Researcher: The target is a RimI-like ribosomal protein S18 acetylase from Nocardioidaceae: MAAPDRSPASSVRLERRTSDDPQVVALVGRYVAELDERFPGGFAVSGPDDLVDPGGHYLLATVDGAPAAVGGVRAVASPEGAAEVKRMWVDPAYRGLGLGRRMLTALEELAVEHGHRTVVLDTNRTLGEALSMYAAAGYREVERYNDNPYAEAFFRKEL

The starting design is a 94-residue minibinder: MSRLERLAEVARREIEEKRREAGFSEAQVELYRNVLFLVFFKYSPGSSGYIMLFITEKRVQVFYGLPGSPGDVERSIERVERIYREILEAAERQ

A model of the two together, with the target as the first chain:
């Protein structure tokens, strides 16, 4: 994909979508492909999508109608009362436009709308720009709160 | 042409007939970097779901968001498994 024109006149929209929305599924797939994840040999089932309604919500960002970023948020049992932000991904062609921060803010607002006062997330430390974004957005690093083997850092924000 | 590219070519040609025969509402094929995605969608009144195959040169991984009983989910995944094996066999004959 060629790099798009990022002029100030471009239309950026963030929309709520269900987990089975074809555009969401496609971008989540690309997110997984870009993680340097190890997969078991042969045919394996990795488990259900844990952002399925009603407990989970996706947002899709489009730029001039083209899907550009995805992110989700769900209720979690631990920490009690928290929402967890997951699967934040910005297409490389659309990076540098602040979409990651806009997506995070929108997911936090969605968490508040659904009664959550705390947001948590995990991430990989090699994603330095993401770590800077979380710090700027008021997240602090905390102890591990889940058993995700790929998570290297854990963050929390009170809303 | 790589093995994955051959598989993608067969999938693009055959997936519409196969998803229809298996009772899926829609399907997509995408080759992105070194991963072939085969995605099957199932629509119901008031709900819908999907099964995504994440296929590399060495492995297949299934990710899904389906409503229904565990048994119905398992049967849907088995149908997708069968479709994948048929496409794989066809690609190996090329």
């Amino acid at each position: 994909m060629a790099a798009p024109d990022r002029s100030p006149a471009s239309s950026v929209r963030l929309e709520r979508r269900t987990s089975d929305d074809p555009q969401v599924v496609a971008l989540v797939g690309r997110y997984v492909a870009e993680l340097d994840e190890r997969f078991p040999g042969g045919f394996a089932v990795s488990g259900p999508d844990d952002l399925v309604d009603p407990g989970g919500h996706y947002l899709l960002a489009t730029v001039d109608g083209a899907p550009a970023a995805v992110g989700g948020v769900r209720a979690v049992a631990s920490p009690e009362g928290a929402a967890e932000v997951k699967r934040m991904w910005v297409d490389p062609a659309y990076r540098g436009l602040g979409l990651g921060r806009r997506m995070l803010t929108a997911l936090e607002e969605l968490a508040v709308e659904h009664g959550h006062r705390t947001v948590v997330l995990d991430t990989n430390r090699t994603l330095g720009e993401a770590l800077s974004m979380y710090a700027a957005a008021g997240y602090r690093e905390v102890e591990r709160y889940n058993d995700n083997p790929y998570a290297e850092a854990f963050f929390r924000k009170e809303l | 042409m790589s093995r994955l590219e051959r598989l993608a070519e067969v999938a693009r040609r055959e997936i519409e007939e196969k998803r229809r025969e298996a009772g899926f509402s829609e399907a997509q094929v995408e080759l992105y970097r070194n991963v072939l995605f085969l995605v099957f969608f199932k629509y119901s009144p008031g709900s819908s779901g999907y099964i995504m195959l994440f296929i590399t040169e060495k492995r297949v991984q299934v990710f899904y968001g389906l409503p229904g009983s565990p048994g119905d989910v398992e049967r849907s995944i088995e149908r997708v498994e069968r479709i994948y094996r048929e496409i794989l066999e066809a690609a190996e004959r090329q």

Where do they meet?

Modeller: The binder's four strands lie against a target helix, which offers hydrophobic P22, V25, V32 and A33, tiny G29, and charged R30, E34, D36 and E37. The fourth strand runs beside the target loop from F43 to D49. Every structure and binding outcome here is computed, not measured.

Researcher: Binder F41 rests on target P22 and V25, and binder M52 on target G29. What verdict would you give F41L with M52V?

Modeller: Unfavourable; predicted binding goes down. The mutant has no reliable placement on the target. The smaller side chains may fail to reach the helix, but neither swap can be blamed alone. The starting design remains the parent.

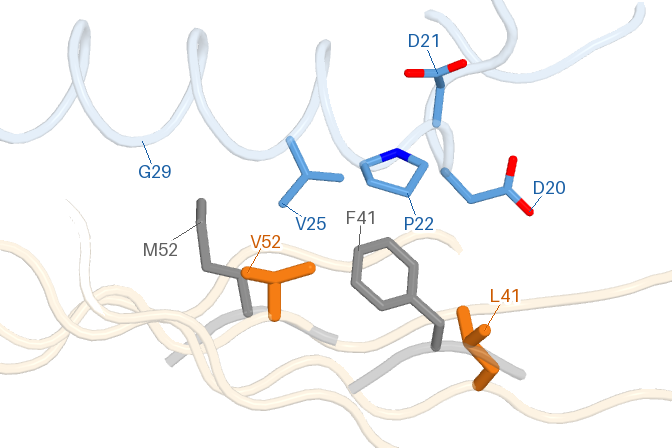
F41L and M52V near target P22, V25 and G29, with old side chains gray, new ones orange and target residues blue. Only one of the repeated predictions is pictured each time, with dashes for its possible hydrogen bonds; some don't hold up in repeat predictions, and the text doesn't count them.

Researcher: Binder G49, on the third strand, only grazes target D20. Does G49N strengthen binding?

Modeller: Yes, predicted binding is much stronger, and this becomes the parent. The asparagine still only grazes D20. Binder S48 moves its hydrogen bond from target D20 to S19, binder M52 gains target V25, and binder F54 trades target A33 for G29. These small shifts don't explain so large a gain.

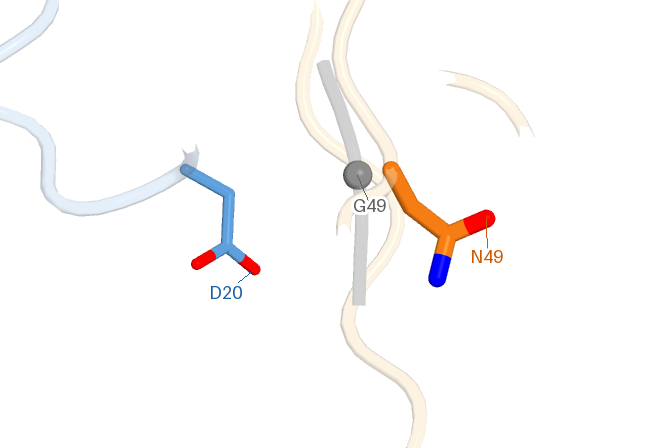
G49N beside target D20.

Researcher: In the binder's loops, R33 touches target E34 and forms a salt bridge with E37, while R59 pairs with target D36. Which direction does affinity move with R33K and R59S?

Modeller: Sharply downward, in the prediction. The lysine bridges to target E34 instead of E37, and the serine touches target G41 in place of the D36 pairing. Losing the arginines' reach to those acids may be the cost, though the swaps can't be separated.

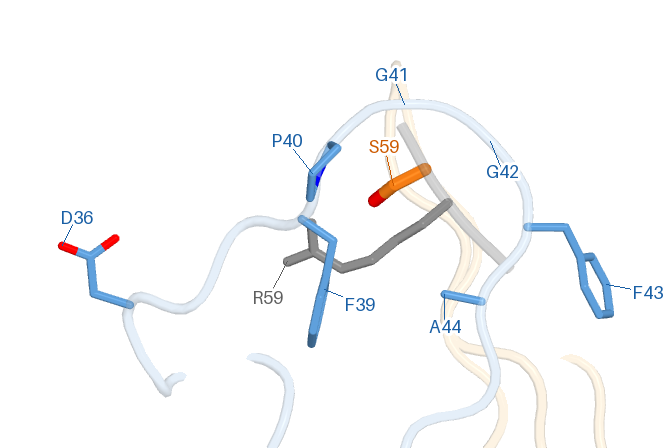
R59S with target D36 and the stretch from F39 to A44.

Researcher: Binder F54 covers target G29, V32 and V45. Binder Y64 lies on target G47 and P48, with backbone hydrogen bonds to G47 and D49. Are F54M and Y64F worth it?

Modeller: Probably not; binding is predicted to fall steeply. The methionine loses target V45. The new phenylalanine picks it up but loses the backbone bond to target G47, and binder R33 lets go of target E34 and E37. Together the swaps seem to unsettle both the helix and loop contacts.

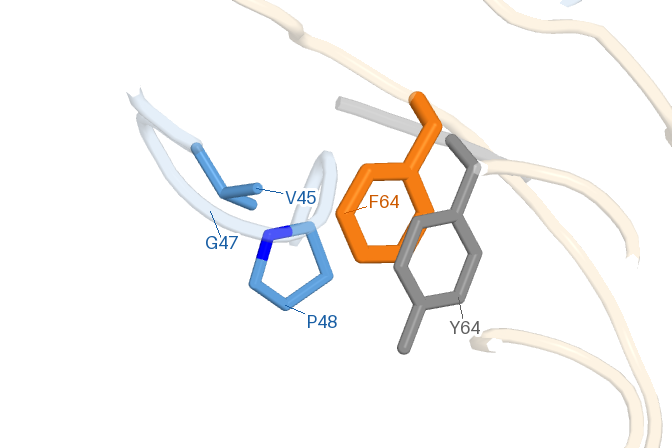
Y64F with target V45, G47 and P48.

Researcher: Binder E30 forms a salt bridge with target R30, and binder F63 leans on target V45 and D49. Your verdict on E30K with F63L?

Modeller: Unfavourable; modelled binding goes far down. The lysine finds no lasting partner, and the leucine keeps only target D49. A positive charge facing an arginine and reduced cover of the loop could each contribute.

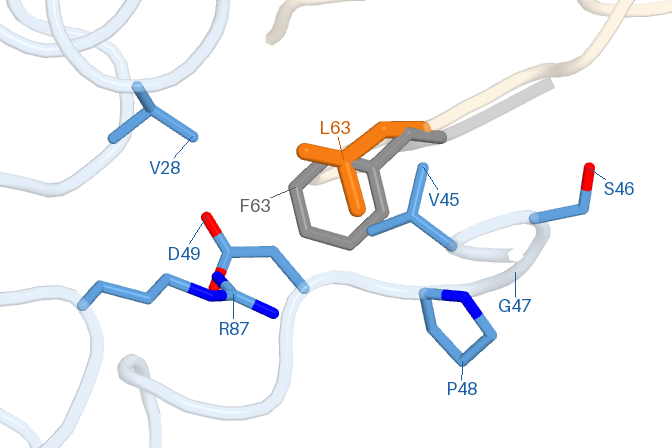
F63L with target V28, R87 and the loop from V45 to D49.

Researcher: Does E30R with Y64I strengthen binding? In the parent, E30 pairs with target R30, and Y64 holds target G47, P48 and D49.

Modeller: No, predicted binding gets much weaker. No dependable arrangement emerges, so there are no new contacts to read. Repulsion between arginines is plausible, as is disruption along the target loop.

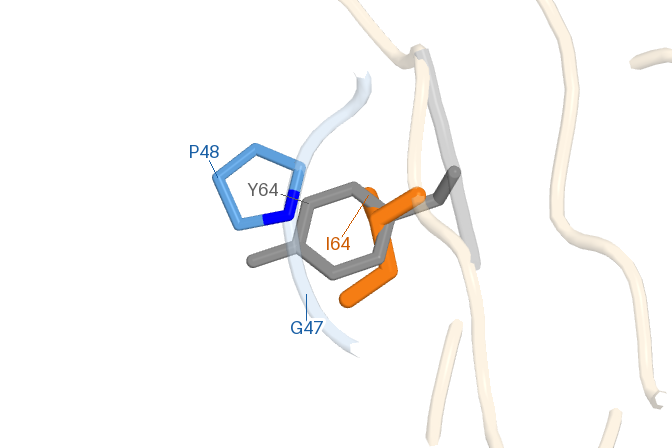
Y64I laid onto the parent's pose, beside target G47 and P48.

Researcher: Binder Y50 touches target S19, D20, V25 and D49, hydrogen bonding to the last. Binder Q61 lies against target A44 and V45. Which way does affinity move with Y50F and Q61N?

Modeller: Upward, as computed, and both swaps enter the parent. The phenylalanine keeps the packing without the hydrogen bond. The asparagine bonds to target S46, and binder R59 gains a bond to the backbone of target F43. The shorter amide may suit this loop better, although this mutant alone can't assign credit.

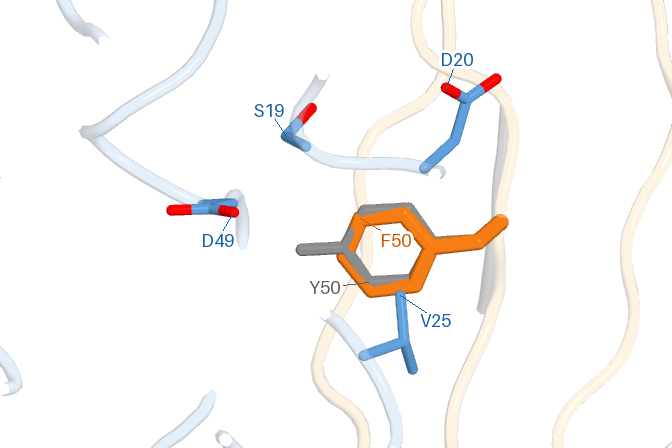
Y50F among target S19, D20, V25 and D49.

Researcher: Binder Q28, on the first strand, just brushes target P22, and binder N49 now makes a backbone hydrogen bond to target D20. Are Q28F and N49G worth making?

Modeller: Probably, yes. A gain in binding is predicted, so this is the new parent. The ring settles on target A26, while the restored glycine hardly meets target D20. Added hydrophobic contact is one possible reason, but either swap could be responsible. The asparagine that helped earlier is evidently dispensable in this combination.

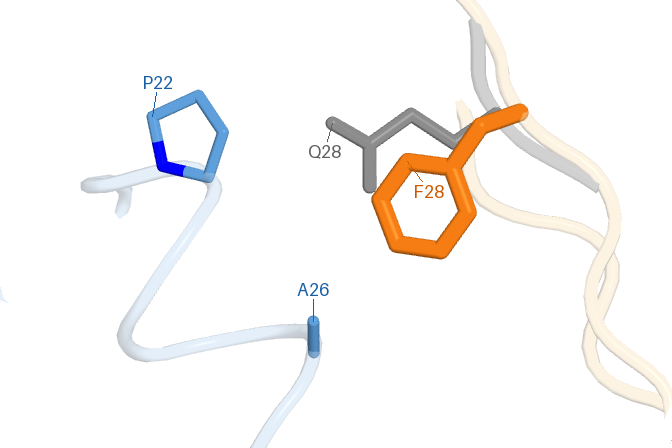
Q28F near target P22 and A26.

Researcher: Binder Y64 still lies on target G47 and P48 and bonds to the backbone of G47 and D49. What verdict does Y64E get?

Modeller: Neutral; predicted binding is flat, and the parent stays. Glutamate preserves the backbone bonds and the contact with target P48. That suggests backbone pairing matters more here than an aromatic ring.

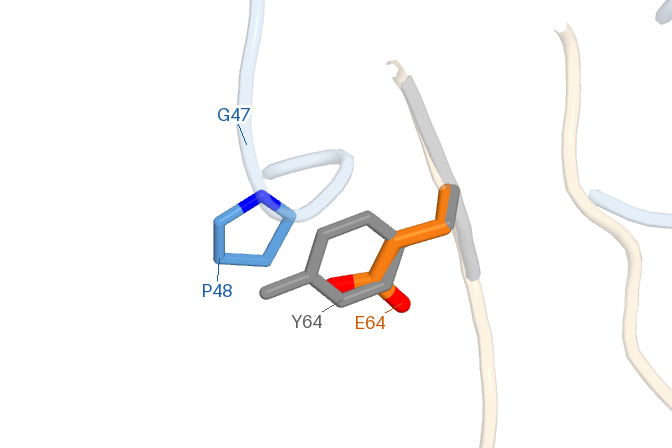
Y64E beside target G47 and P48.

Researcher: Binder F28 sits on target A26. Does F28V strengthen binding?

Modeller: No, computed binding stays about the same, and the parent keeps F28. Valine makes no persistent target contact, so the ring's packing seems to add little. That weakens it as an explanation for the gain from Q28F with N49G.

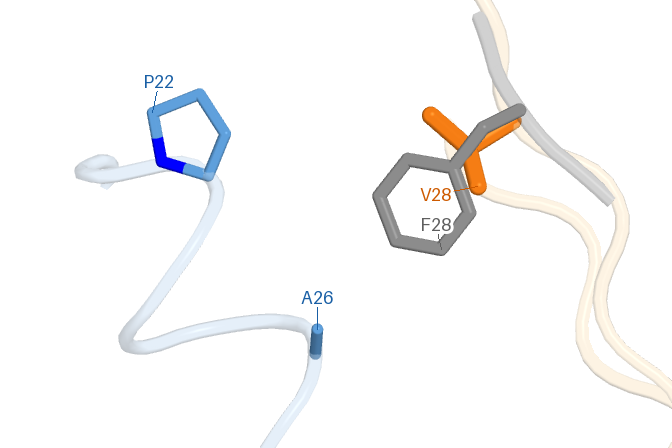
F28V near target P22 and A26.

Researcher: Binder R33 lies over target A33 and forms salt bridges with E34 and E37, while binder Y64 pairs with the backbone of target G47 and D49. Where does affinity go with R33Q and Y64N?

Modeller: Far downward, by prediction. The glutamine has no stable contact, and the asparagine merely skims target P48 and D49. Binder N61 gains a hydrogen bond to target D36, but that apparently cannot make up for losing the salt bridges and backbone pairing together.

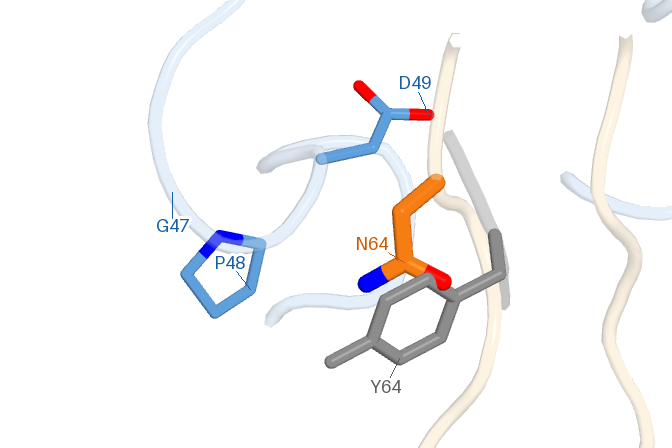
Y64N with target G47, P48 and D49.

Researcher: Binder F54, on the third strand, covers target G29 and V32. Is F54V worth it?

Modeller: Probably not; binding is predicted to fall. Valine touches target V32 and A33 but leaves G29, and binder F28, E30 and Y32 each lose some packing on the helix. Glycine has no side chain, so a large residue is probably needed to fill the space above it.

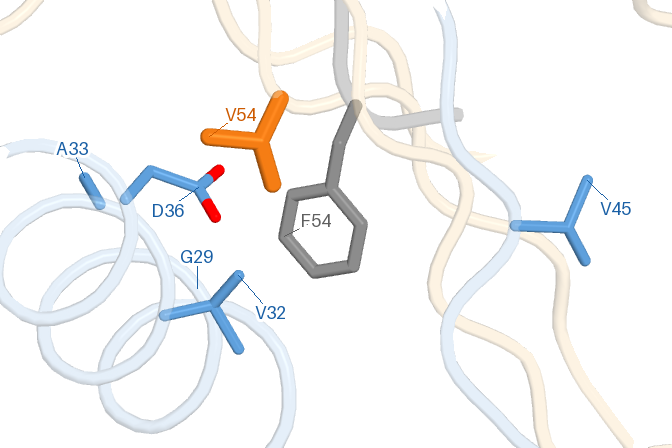
F54V with target G29, V32, A33, D36 and V45.

Researcher: Binder Y32 contacts target R30, A33 and W89, and its neighbour R33 pairs with target E34 and E37. How would you judge Y32V with R33E?

Modeller: Unfavourable; expected binding drops greatly, with no trustworthy bound structure. I would suspect both the acid placed beside target acids and the loss of tyrosine's broad surface, in unknown shares.

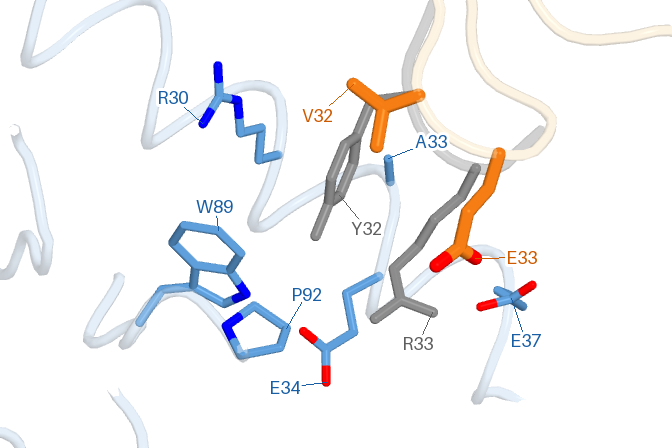
Y32V and R33E laid onto the parent's pose, near target R30, A33, E34, E37 and W89.

Researcher: Does R33E strengthen binding when combined with E30D? Binder E30 lies against target R30 in a salt bridge, and binder R33 holds target E34 and E37.

Modeller: No, modelled binding gets far weaker, and the binder shifts on the target. The aspartate keeps the salt bridge, but the new glutamate has no consistent partner, and binder V39 loses target V25. Repulsion from the target's acids is the likelier cause, though the shorter aspartate may contribute.

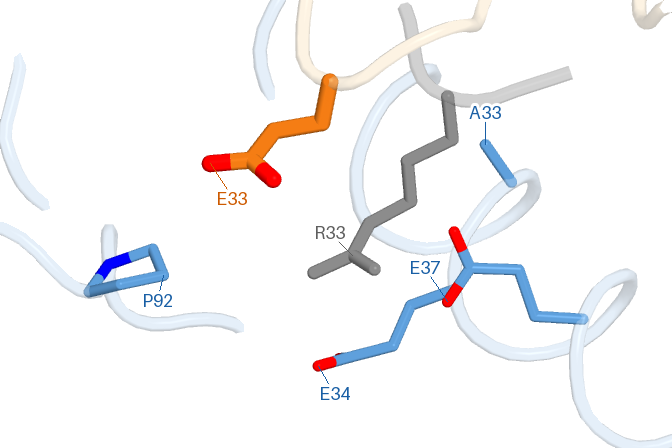
R33E with target A33, E34, E37 and P92.

Researcher: Binder F63 rests on target V45, D49 and R87, and binder R33 on target A33, E34 and E37. Which direction does affinity take with R33S and F63Q?

Modeller: Downward, in the prediction. The serine hydrogen bonds to target E37 but cannot form a salt bridge, and the glutamine makes only glancing contacts where the ring sat. Weaker charge pairing and poorer packing may both count.

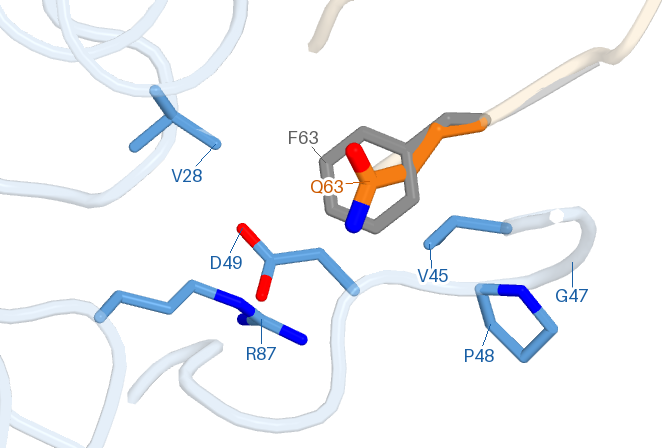
F63Q among target V28, V45, G47, D49 and R87.

Researcher: Binder Y64 has its packing on target G47 and P48 and its backbone bonds to G47 and D49. Is Y64I worthwhile by itself?

Modeller: Probably not; a large loss of binding is predicted. Isoleucine scarcely reaches target P48, and the backbone bonds disappear. Its branching near the backbone may hinder the pairing. Glutamate kept that pairing and was tolerated, whereas the double mutants with phenylalanine or asparagine here lost part or all of it.

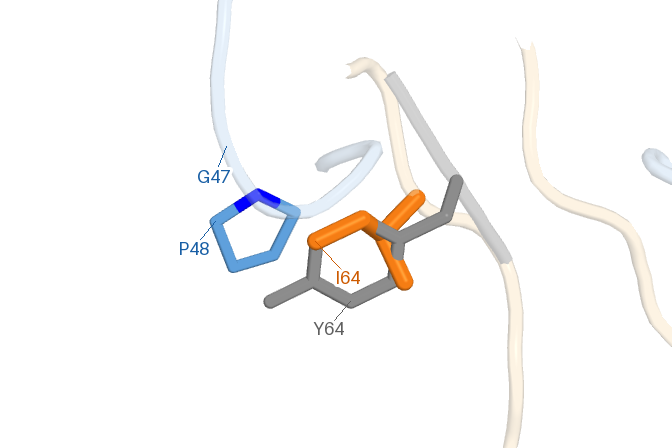
Y64I beside target G47 and P48.

Researcher: Binder F50 touches target S19, D20 and V25. What is the verdict on F50Y?

Modeller: Neutral; predicted binding is flat, so the parent stands. Tyrosine regains contact and a hydrogen bond with target D49, to no clear benefit. This hints that Q61N supplied the gain when it came with Y50F, although the background has since changed.

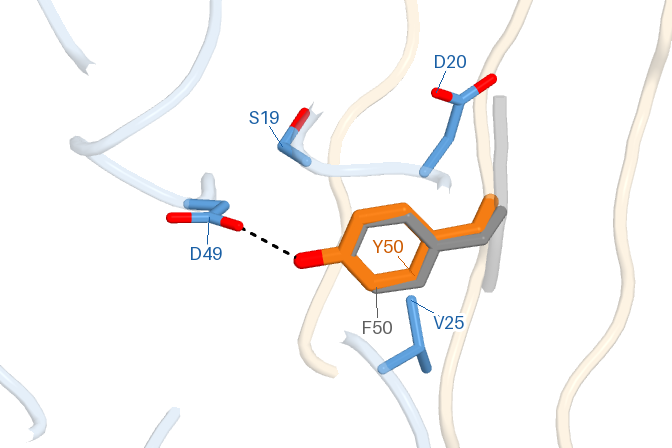
F50Y among target S19, D20, V25 and D49.

Researcher: Which design is best overall?

Modeller: The one carrying Q28F, Y50F and Q61N, with position 49 back at glycine. Its interface is modelled with confidence, and it is predicted to bind far better than the start: MSRLERLAEVARREIEEKRREAGFSEAFVELYRNVLFLVFFKYSPGSSGFIMLFITEKRVNVFYGLPGSPGDVERSIERVERIYREILEAAERQ

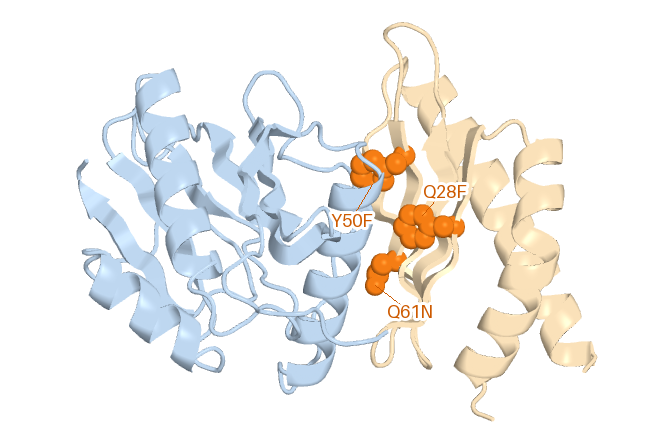
The final complex, with the target pale blue, the binder pale orange and side chains that differ from the start as orange spheres.

Researcher: What does this target want from a binder?

Modeller: The predictions favour large hydrophobic side chains over its helix, with binder F37, F41, M52 and F54 covering the face from target P22 to A33, and binder Y32 reaching target W89. They also favour complementary charges: binder E30 against target R30, binder R33 against target E34 and E37, and binder R59 against target D36. Of these positions, only 54 was changed alone, so the others are less certain.

Along the target loop, they favour an asparagine at binder 61 bonding to target S46, a ring at binder 63, and a residue at binder 64, such as tyrosine or glutamate, that preserves backbone pairing with target G47 and D49. Binder 50 accepts phenylalanine or tyrosine, and binder 28 phenylalanine or valine. The changes to avoid, by these predictions, are shrinking the side chains over target G29, reversing the charges at binder 30 and 33, and disturbing the backbone pairing at binder 64.